Target, the ribosomal processing cysteine protease Prp from Clostridiaceae: MINIVFTKKHNCFVSFNINGHAGFSEEGYDVVCSAVSALAYTFANGITEIVGANAEISICDGFLSLDLKNEAVSNIEKCQILMKTMLSGMQNMEINYGDYIKVEIEEVQ

Starting design, a 65-residue minibinder: NPRRAAMSPEERRAEDEQLFQMVVSLVLANARFRGEDIEAALRRQLPFWSDEQVERALDLARRLQ

Here is the predicted structure of the unmutated complex.
Amino acid sequence: MINIVFTKKHNCFVSFNINGHAGFSEEGYDVVCSAVSALAYTFANGITEIVGANAEISICDGFLSLDLKNEAVSNIEKCQILMKTMLSGMQNMEINYGDYIKVEIEEVQ
Amino acid sequence: NPRRAAMSPEERRAEDEQLFQMVVSLVLANARFRGEDIEAALRRQLPFWSDEQVERALDLARRLQ
Repeated sequence: MINIVFTKKHNCFVSFNINGHAGFSEEGYDVVCSAVSALAYTFANGITEIVGANAEISICDGFLSLDLKNEAVSNIEKCQILMKTMLSGMQNMEINYGDYIKVEIEEVQ
Repeated sequence: NPRRAAMSPEERRAEDEQLFQMVVSLVLANARFRGEDIEAALRRQLPFWSDEQVERALDLARRLQ
């Protein structure tokens, strides 16, 4: 199971966290994990290189996670199109691969 | 997965191949964006892939270029 959690603070997405188990006996699971990873890198590139946001990046279970906790509000706002687009893509994958992928939105103060 | 369990073996293989091609296309785009060697990008973004999967992806990437 790949767990994908987007964190929302003051109506803005400020992080995504991806973790899960990569090694499995099920046919096709490796390619689903690969799609999640490649998408995460794609959007992280947009955030760090196109917007130029100061993002904290970490690797958990071989998956990339990203946090904007140290970034200015104005730059967090510039990332919202990218964050919402990534969320939409991951939710569409969850529809097709729901036993492999779980997408959640977590609200924090 | 109830959806995948209801699929024939042929349907599952076709879906997996489509997803594999999409993944390779994304990694290639990410590598081009960063000026990174494609094999290095595959191994960095997909650390759980076997050498066989990387070789298959490299063959596909050459055809997509």

The site is mostly helical. One stretch of the target runs from Val31 to Ile50, with small residues (Ser34, Ala35, Ala38) leading to Leu39, Thr42, Asn45 and Glu49. Another carries Met93, Ile95 and Asn96 and continues into a loop at Tyr97 to Asp99, while a separate loop supplies Phe24, Glu27 and Tyr29. The binder lays its first helix along this surface, with its N-terminal loop at the Tyr97 end and the loop after its second helix beside target Ser34.

All structures and binding changes here are computed, and none has been confirmed by measurement. Each trial is compared with the reference, meaning the best design so far.

## Trial 1: N1K, E15L, Q53Y

Together, these edits are predicted to be beneficial. In the binder's first helix, Glu15 lay against target Tyr97, and Leu15 now touches both Tyr97 and Asn96. A nonpolar side chain plausibly suits that aromatic neighbour better than a carboxylate does. In the third helix, Gln53 only grazed target Asp30, whereas Tyr53 rests on target Tyr29. At the N-terminus, Lys1 gives up the backbone hydrogen bond that Asn1 made to target Asp99.

Nearby, binder Arg4 gains a backbone hydrogen bond to target Asn96, and binder Asp16 trades its proximity to the like-charged target Glu27 for a hydrogen bond to Tyr97. No single edit can take the credit, and all three enter the reference.

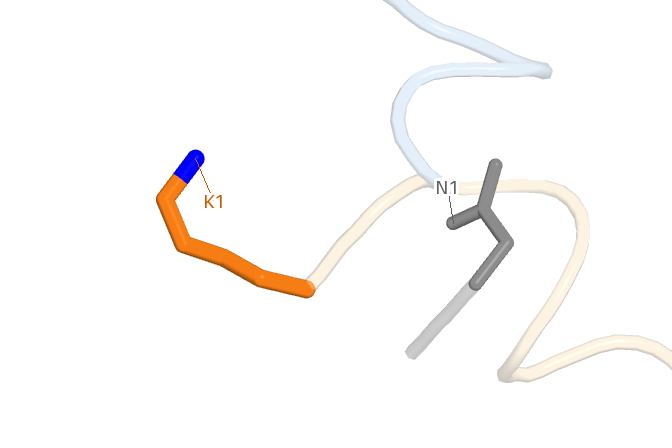
N1K with the old binder laid onto the new pose, the old side chain in gray and the new in orange; target residues, blue in these close-ups, are too distant to appear here. Dashes in these pictures mark polar contacts in a single prediction; the text follows the consensus of the predictions, so the two can differ.

## Trial 2: L19Y

With this one edit in the first helix, computed binding goes up. Leu19 sat among target Val31, Val32, Ala35, Met93 and Tyr97. Tyr19 keeps only Met93 and Tyr97 from that group, but adds a hydrogen bond to target Asn96. The likely advantage is that tyrosine serves both halves of a mixed patch, offering a ring to the nonpolar side chains and a hydroxyl to the polar neighbour. Binder Asp16 and Val23 also settle against target Val31 and Ala38, respectively. Tyr19 is carried forward.

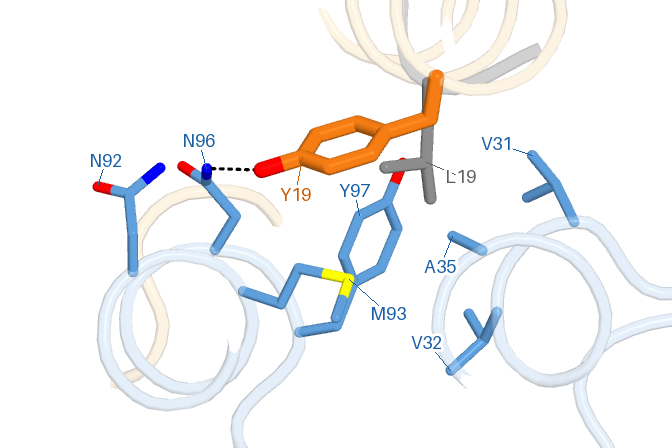
L19Y among target Val31, Val32, Ala35, Asn92, Met93, Asn96 and Tyr97.

## Trial 3: R4F, D16N

This pair is predicted to bind much worse. In the binder's N-terminal loop, Phe4 still lies against target Phe24 and Tyr97, as Arg4 did, but the backbone hydrogen bond to Asn96 is gone, and binder Arg3 comes off target Ile95. In the first helix, Asn16 reproduces the contacts of Asp16, touching target Phe24 and Val31 and hydrogen bonding to Tyr97.

A loosened loop is one possible cause, and the removal of two charges is another. The trial cannot separate the edits, and neither is kept.

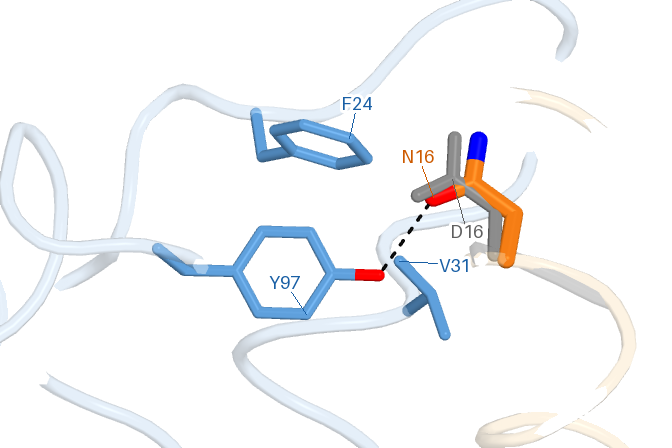
D16N beside target Phe24, Val31 and Tyr97.

## Trial 4: R4G, L15V, L46N

The combination is expected to hurt. Gly4 has no side chain to replace that of Arg4 and makes no steady contact with the target. The binder shifts, with its Pro2 leaving target Gly98 and Asp99 and its Arg3 losing a backbone hydrogen bond to Ile95. The smaller Val15 still reaches target Asn96 and Tyr97. In the loop after the second helix, Asn46 hydrogen bonds to target Ser34, where Leu46 made a nonpolar contact.

That new bond and some added contacts from binder Arg12 and Tyr19 apparently do not cover the losses, so the reference stands.

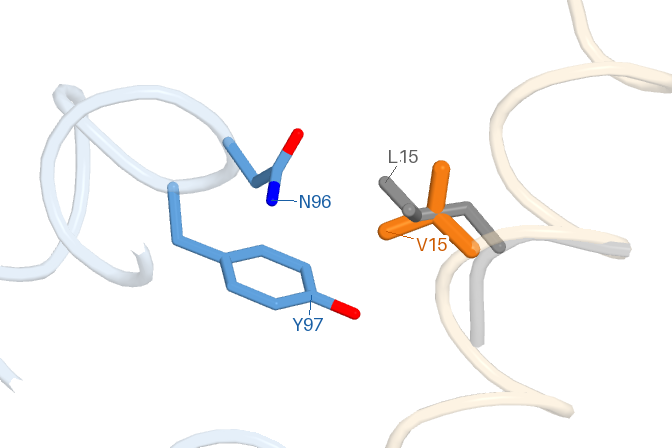
L15V next to target Asn96 and Tyr97.

## Trial 5: L15Q, L46I

Computed binding goes down with these two edits. Both new side chains keep their predecessors' target partners: Asn96 and Tyr97 for Gln15, and Ser34 for Ile46. The visible loss is again in the binder's N-terminal loop, where Pro2 and Arg3 lose the same contacts as in trial 4. Leucine at 15 may help seat that loop in a way that polar glutamine cannot, though the branching of Ile46 could also contribute. Both leucines stay.

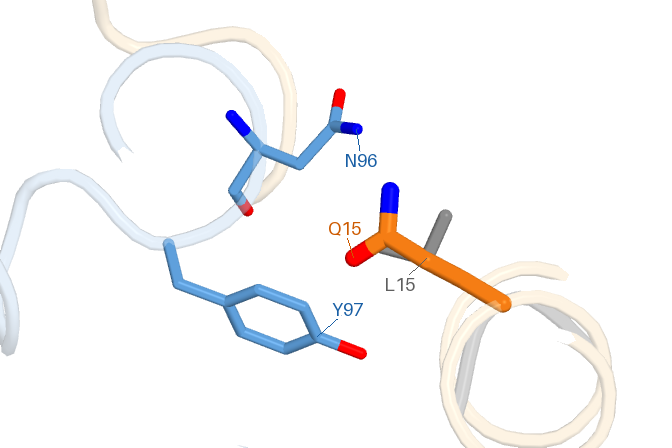
L15Q with target Asn96 and Tyr97.

## Trial 6: L15D

On its own, this edit is predicted to be strongly deleterious. No reliable pose emerges, so there are no new contacts to compare with those of Leu15 on target Asn96 and Tyr97. Aspartate is short, charged and relatively poor in helices, and would probably be costly to hold against an aromatic ring. Charge is unlikely to be the whole story, since the starting design accommodated the longer glutamate here. The reference keeps Leu15.

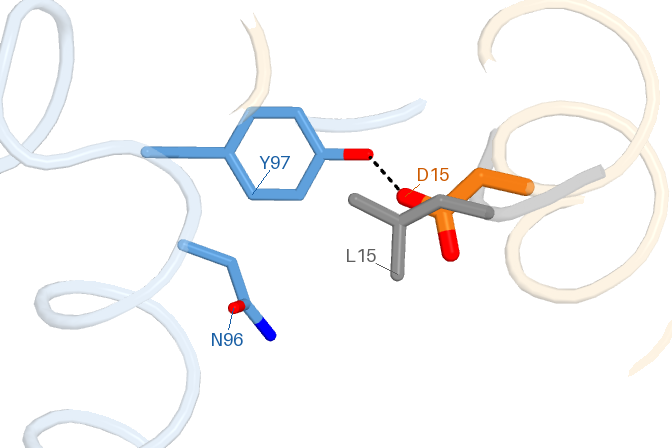
L15D with target Asn96 and Tyr97, in a pose that is uncertain.

## Trial 7: F33Y, Y53I

This variant is predicted to bind better. Toward the end of the binder's first helix, Phe33 rested on target Glu49 and Ile50, which Tyr33 only brushes. Ile53 keeps the contact with target Tyr29 but drops the one Tyr53 had with Gly28. Elsewhere, binder Pro2 gains a contact with target Tyr97, and binder Asn30 moves its hydrogen bond from target Thr42 to Asn45.

Both edited positions touch the target less than before, so their contacts do not explain the gain. The two edits join the reference together.

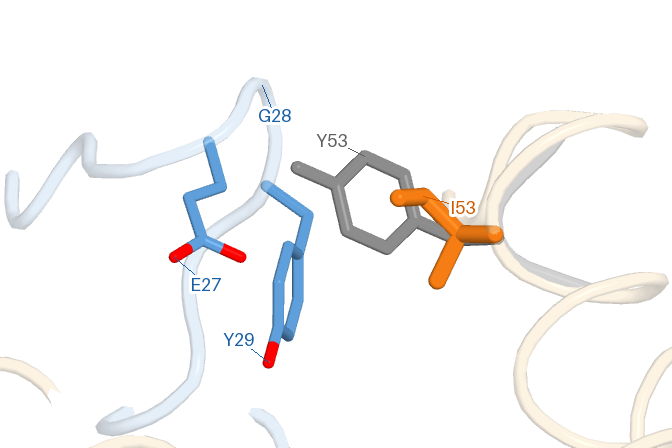
Y53I beside target Glu27, Gly28 and Tyr29.

## Trial 8: R3H, R4H, F20W

These three edits are expected to hurt considerably. His3 hardly reaches target Ile95, which Arg3 both leaned on and held through a backbone hydrogen bond. His4 touches target Asn96 and Tyr97, but lacks the backbone bond and the Phe24 contact of Arg4. Binder Pro2 detaches as well. In the first helix, the bulkier Trp20 loses the contact Phe20 had with target Tyr29 and merely skims Val31.

With two separate patches weakened, the cost cannot be assigned to one edit. None is retained.

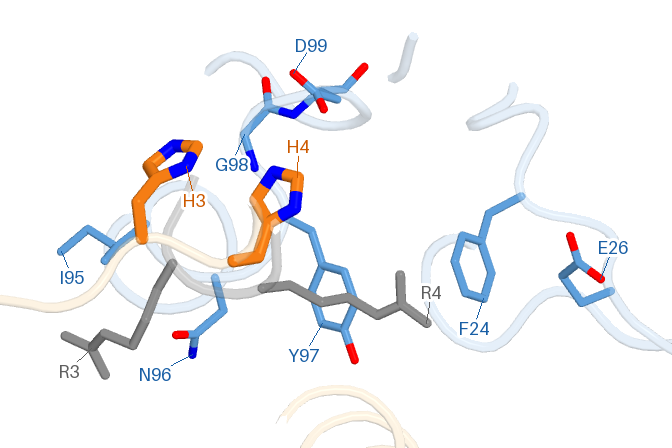
R3H and R4H near target Phe24, Glu26 and Ile95 through Asp99.

## Trial 9: L26A

Computed binding drops sharply with this single edit. Leu26 projects from the binder's first helix onto target Ala38, Leu39 and Thr42. Ala26 no longer reaches Leu39 and is only just in touch with the other two. Since alanine is comfortable in a helix, the likely cause is lost nonpolar burial: this surface seems to need more than a methyl group to cover it. Leu26 remains.

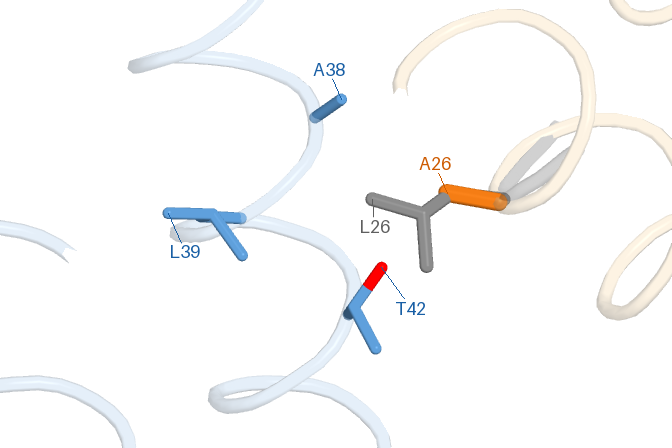
L26A facing target Ala38, Leu39 and Thr42.

## Trial 10: P2N

The edit is predicted to be neutral. In the binder's N-terminal loop, Pro2 lay along target Tyr97, Gly98 and Asp99. Asn2 touches only Asp99 but hydrogen bonds to it, and binder Lys1 gains a backbone hydrogen bond to target Gly98. Polar contacts appear to substitute about evenly for the proline's packing. Without a gain, the reference keeps Pro2.

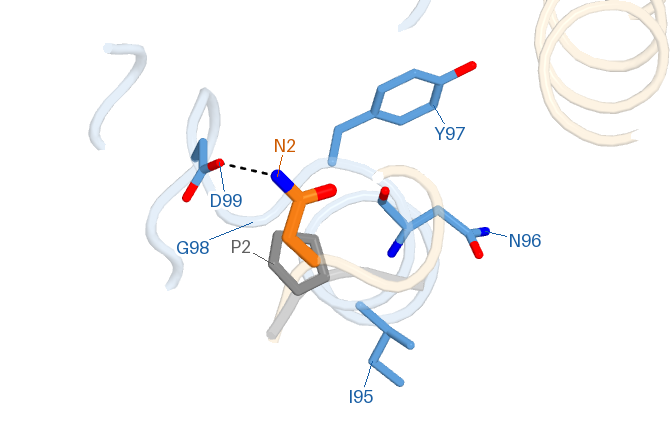
P2N alongside target Ile95 through Asp99.

## Trial 11: I53V

Computed binding is essentially unchanged by this edit. Val53 rests on target Tyr29 just as Ile53 does, suggesting that the extra carbon of isoleucine adds little at this spot on the third helix. The reference stays as it is.

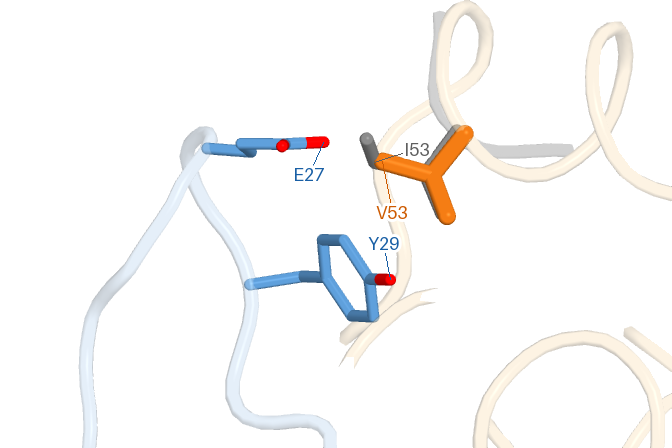
I53V near target Glu27 and Tyr29.

## Trial 12: D16N, L26M

The pair is predicted to be highly deleterious. The complex cannot be modelled with confidence, so what becomes of the old contacts is unknown. Both edits look conservative, but they fall on well-engaged binder residues: Asp16 against target Phe24, Val31 and Tyr97, and Leu26 against Ala38, Leu39 and Thr42. The aspartate's charge or the leucine's branched shape may matter. D16N also appeared in trial 3, but never alone, so its role is unresolved. Both edits are dropped.

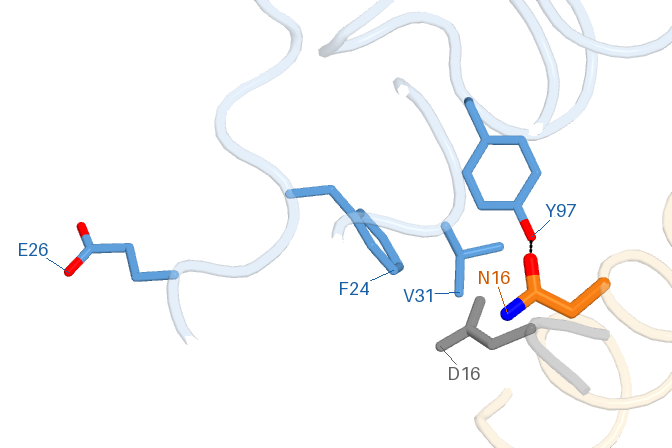
D16N with target Phe24, Glu26, Val31 and Tyr97, in an uncertain pose.

## Trial 13: R3Q, V23P, Q45L

This design is predicted to bind far worse, and it too lacks a dependable pose. Binder Val23 normally sits over target Ser34, Ala35 and Ala38. Proline there removes a backbone hydrogen bond donor within the first helix and could kink it, making V23P the leading suspect on chemical grounds. However, R3Q replaces the residue that holds target Ile95, and Q45L alters a second-helix residue in light contact with target Ser37 and Tyr41. None of the three is adopted.

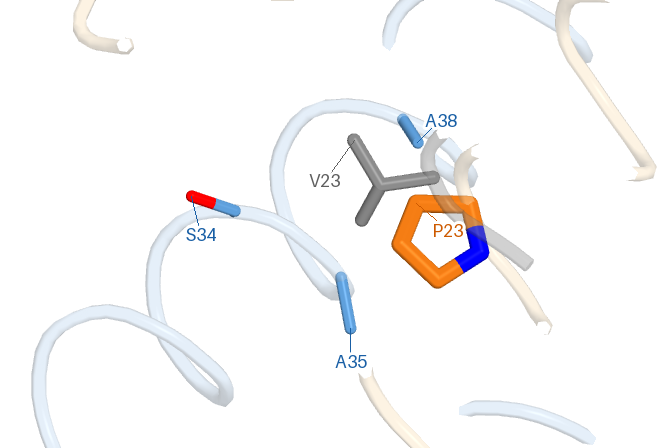
V23P by target Ser34, Ala35 and Ala38, in a low-confidence pose.

## Trial 14: Y19V, V23Y

Making these edits together sends computed binding steeply down. Val19 touches target Val31 and Met93, but loses the Tyr97 contact and the Asn96 hydrogen bond of Tyr19. Tyr23 keeps the partners of Val23 and extends to target Leu39 and Met93. Yet the pose shifts, binder Pro2 loses its hold, and binder Asp16 moves close to the negative charge of target Glu27.

One reading is that a large ring over small target residues props the helix out of place, while valine leaves position 19 underfilled. The reference is unchanged.

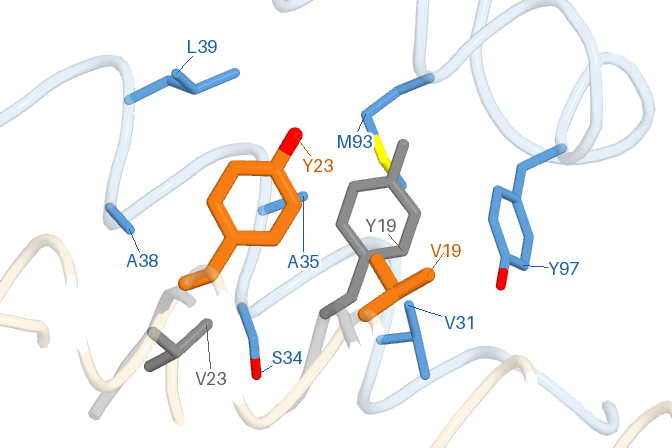
Y19V and V23Y among target Val31, Ser34, Ala35, Ala38, Leu39, Met93 and Tyr97.

## Trial 15: L15F, F20L, R56M

This set is expected to hurt a great deal. Phe15 keeps the Leu15 contacts with target Asn96 and Tyr97. Leu20, however, loses target Tyr29 and only grazes Val31 and Ser34, and Met56 cannot form the salt bridge that Arg56 makes from the third helix to target Glu27.

The pose shifts, again releasing binder Pro2 and bringing binder Asp16 near target Glu27. Removing a positive partner while two acids approach each other is plausibly unfavorable, though any of the edits could be responsible. All are discarded.

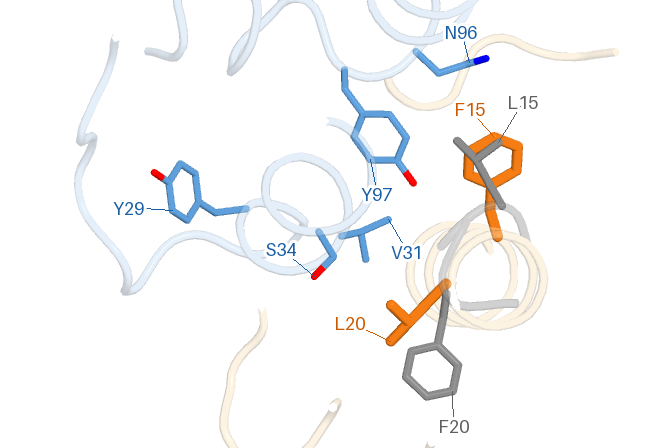
L15F and F20L with target Tyr29, Val31, Ser34, Asn96 and Tyr97.

## Trial 16: P2L, L26A

Together these are predicted to bind much worse. Of the target residues that Pro2 touched, Leu2 retains only Gly98. Ala26 again loses target Leu39 and scarcely meets Ala38 and Thr42. Because L26A alone gave a large predicted loss in trial 9, it could account for this one, and little can be concluded about leucine at 2. Neither edit is kept.

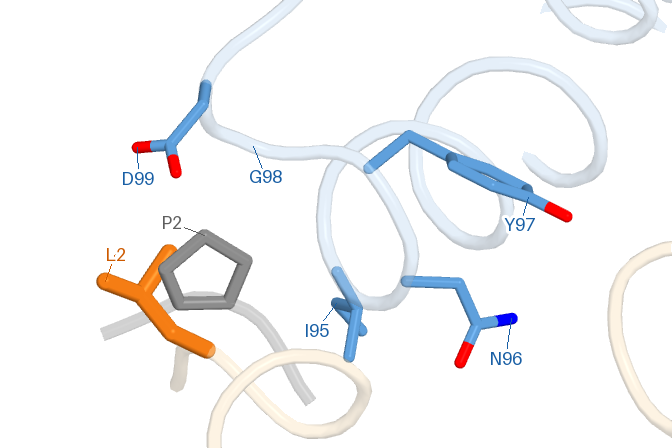
P2L beside target Ile95 through Asp99.

## Trial 17: R4S

This single edit is predicted to be strongly deleterious. Ser4 makes no steady target contact, losing both the packing of Arg4 on target Phe24 and Tyr97 and its backbone hydrogen bond to Asn96. Binder Pro2 also comes away, and gains at binder Tyr19, Gln45 and Phe48 apparently do not compensate.

The long arginine side chain probably holds the loop in position for that backbone bond. The bond is also absent with phenylalanine, glycine and histidine here, although those variants carried other edits. Arg4 stays.

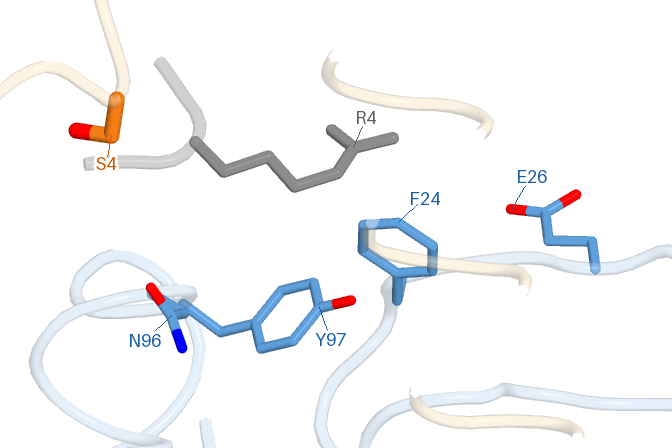
R4S near target Phe24, Glu26, Asn96 and Tyr97.

## The best design and what the target wants

The best design is the reference from trial 7: KPRRAAMSPEERRALDEQYFQMVVSLVLANARYRGEDIEAALRRQLPFWSDEIVERALDLARRLQ

It differs from the start by N1K, E15L, L19Y, F33Y and Q53I, and is predicted to bind far better, with a confidently modelled interface.

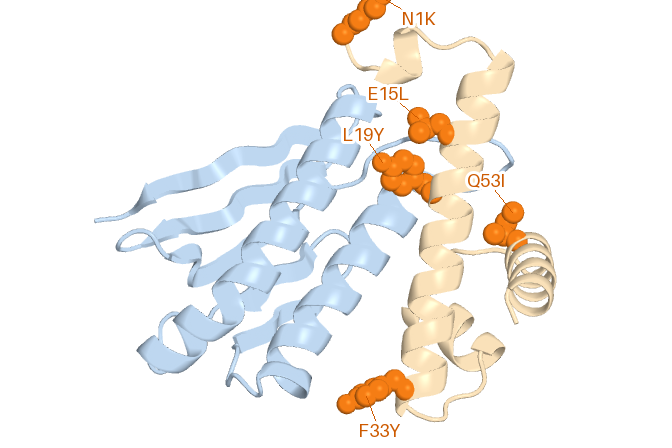
The final complex, with the target in pale blue, the binder in pale orange and the side chains that differ from the start as orange spheres.

Around target Asn96 and Tyr97, the predictions favor arginine at binder position 4, leucine at 15, and a tyrosine at 19 that both packs and hydrogen bonds. Along the target's Ser34 to Thr42 surface, they favor leucine at binder position 26. These four have the firmest support, since each position was changed alone.

The evidence is less direct for keeping binder Arg3 on target Ile95, Asp16 bonded to Tyr97, Phe20 on Tyr29, a compact Val23 over Ala35 and Ala38, and Arg56 paired with Glu27. Binder Asn30 and Arg34 add polar links to target Asn45 and Glu49, but were never varied. There is some freedom at binder position 2 (proline or asparagine) and at 53 (isoleucine or valine).

The predictions argue against serine at binder position 4, aspartate at 15 and alanine at 26, and more tentatively against proline or a bulky ring at 23. They also disfavor changes that dislodge the backbone hydrogen bonds between the binder's N-terminal loop and target Ile95 and Asn96, or that bring binder Asp16 close to target Glu27.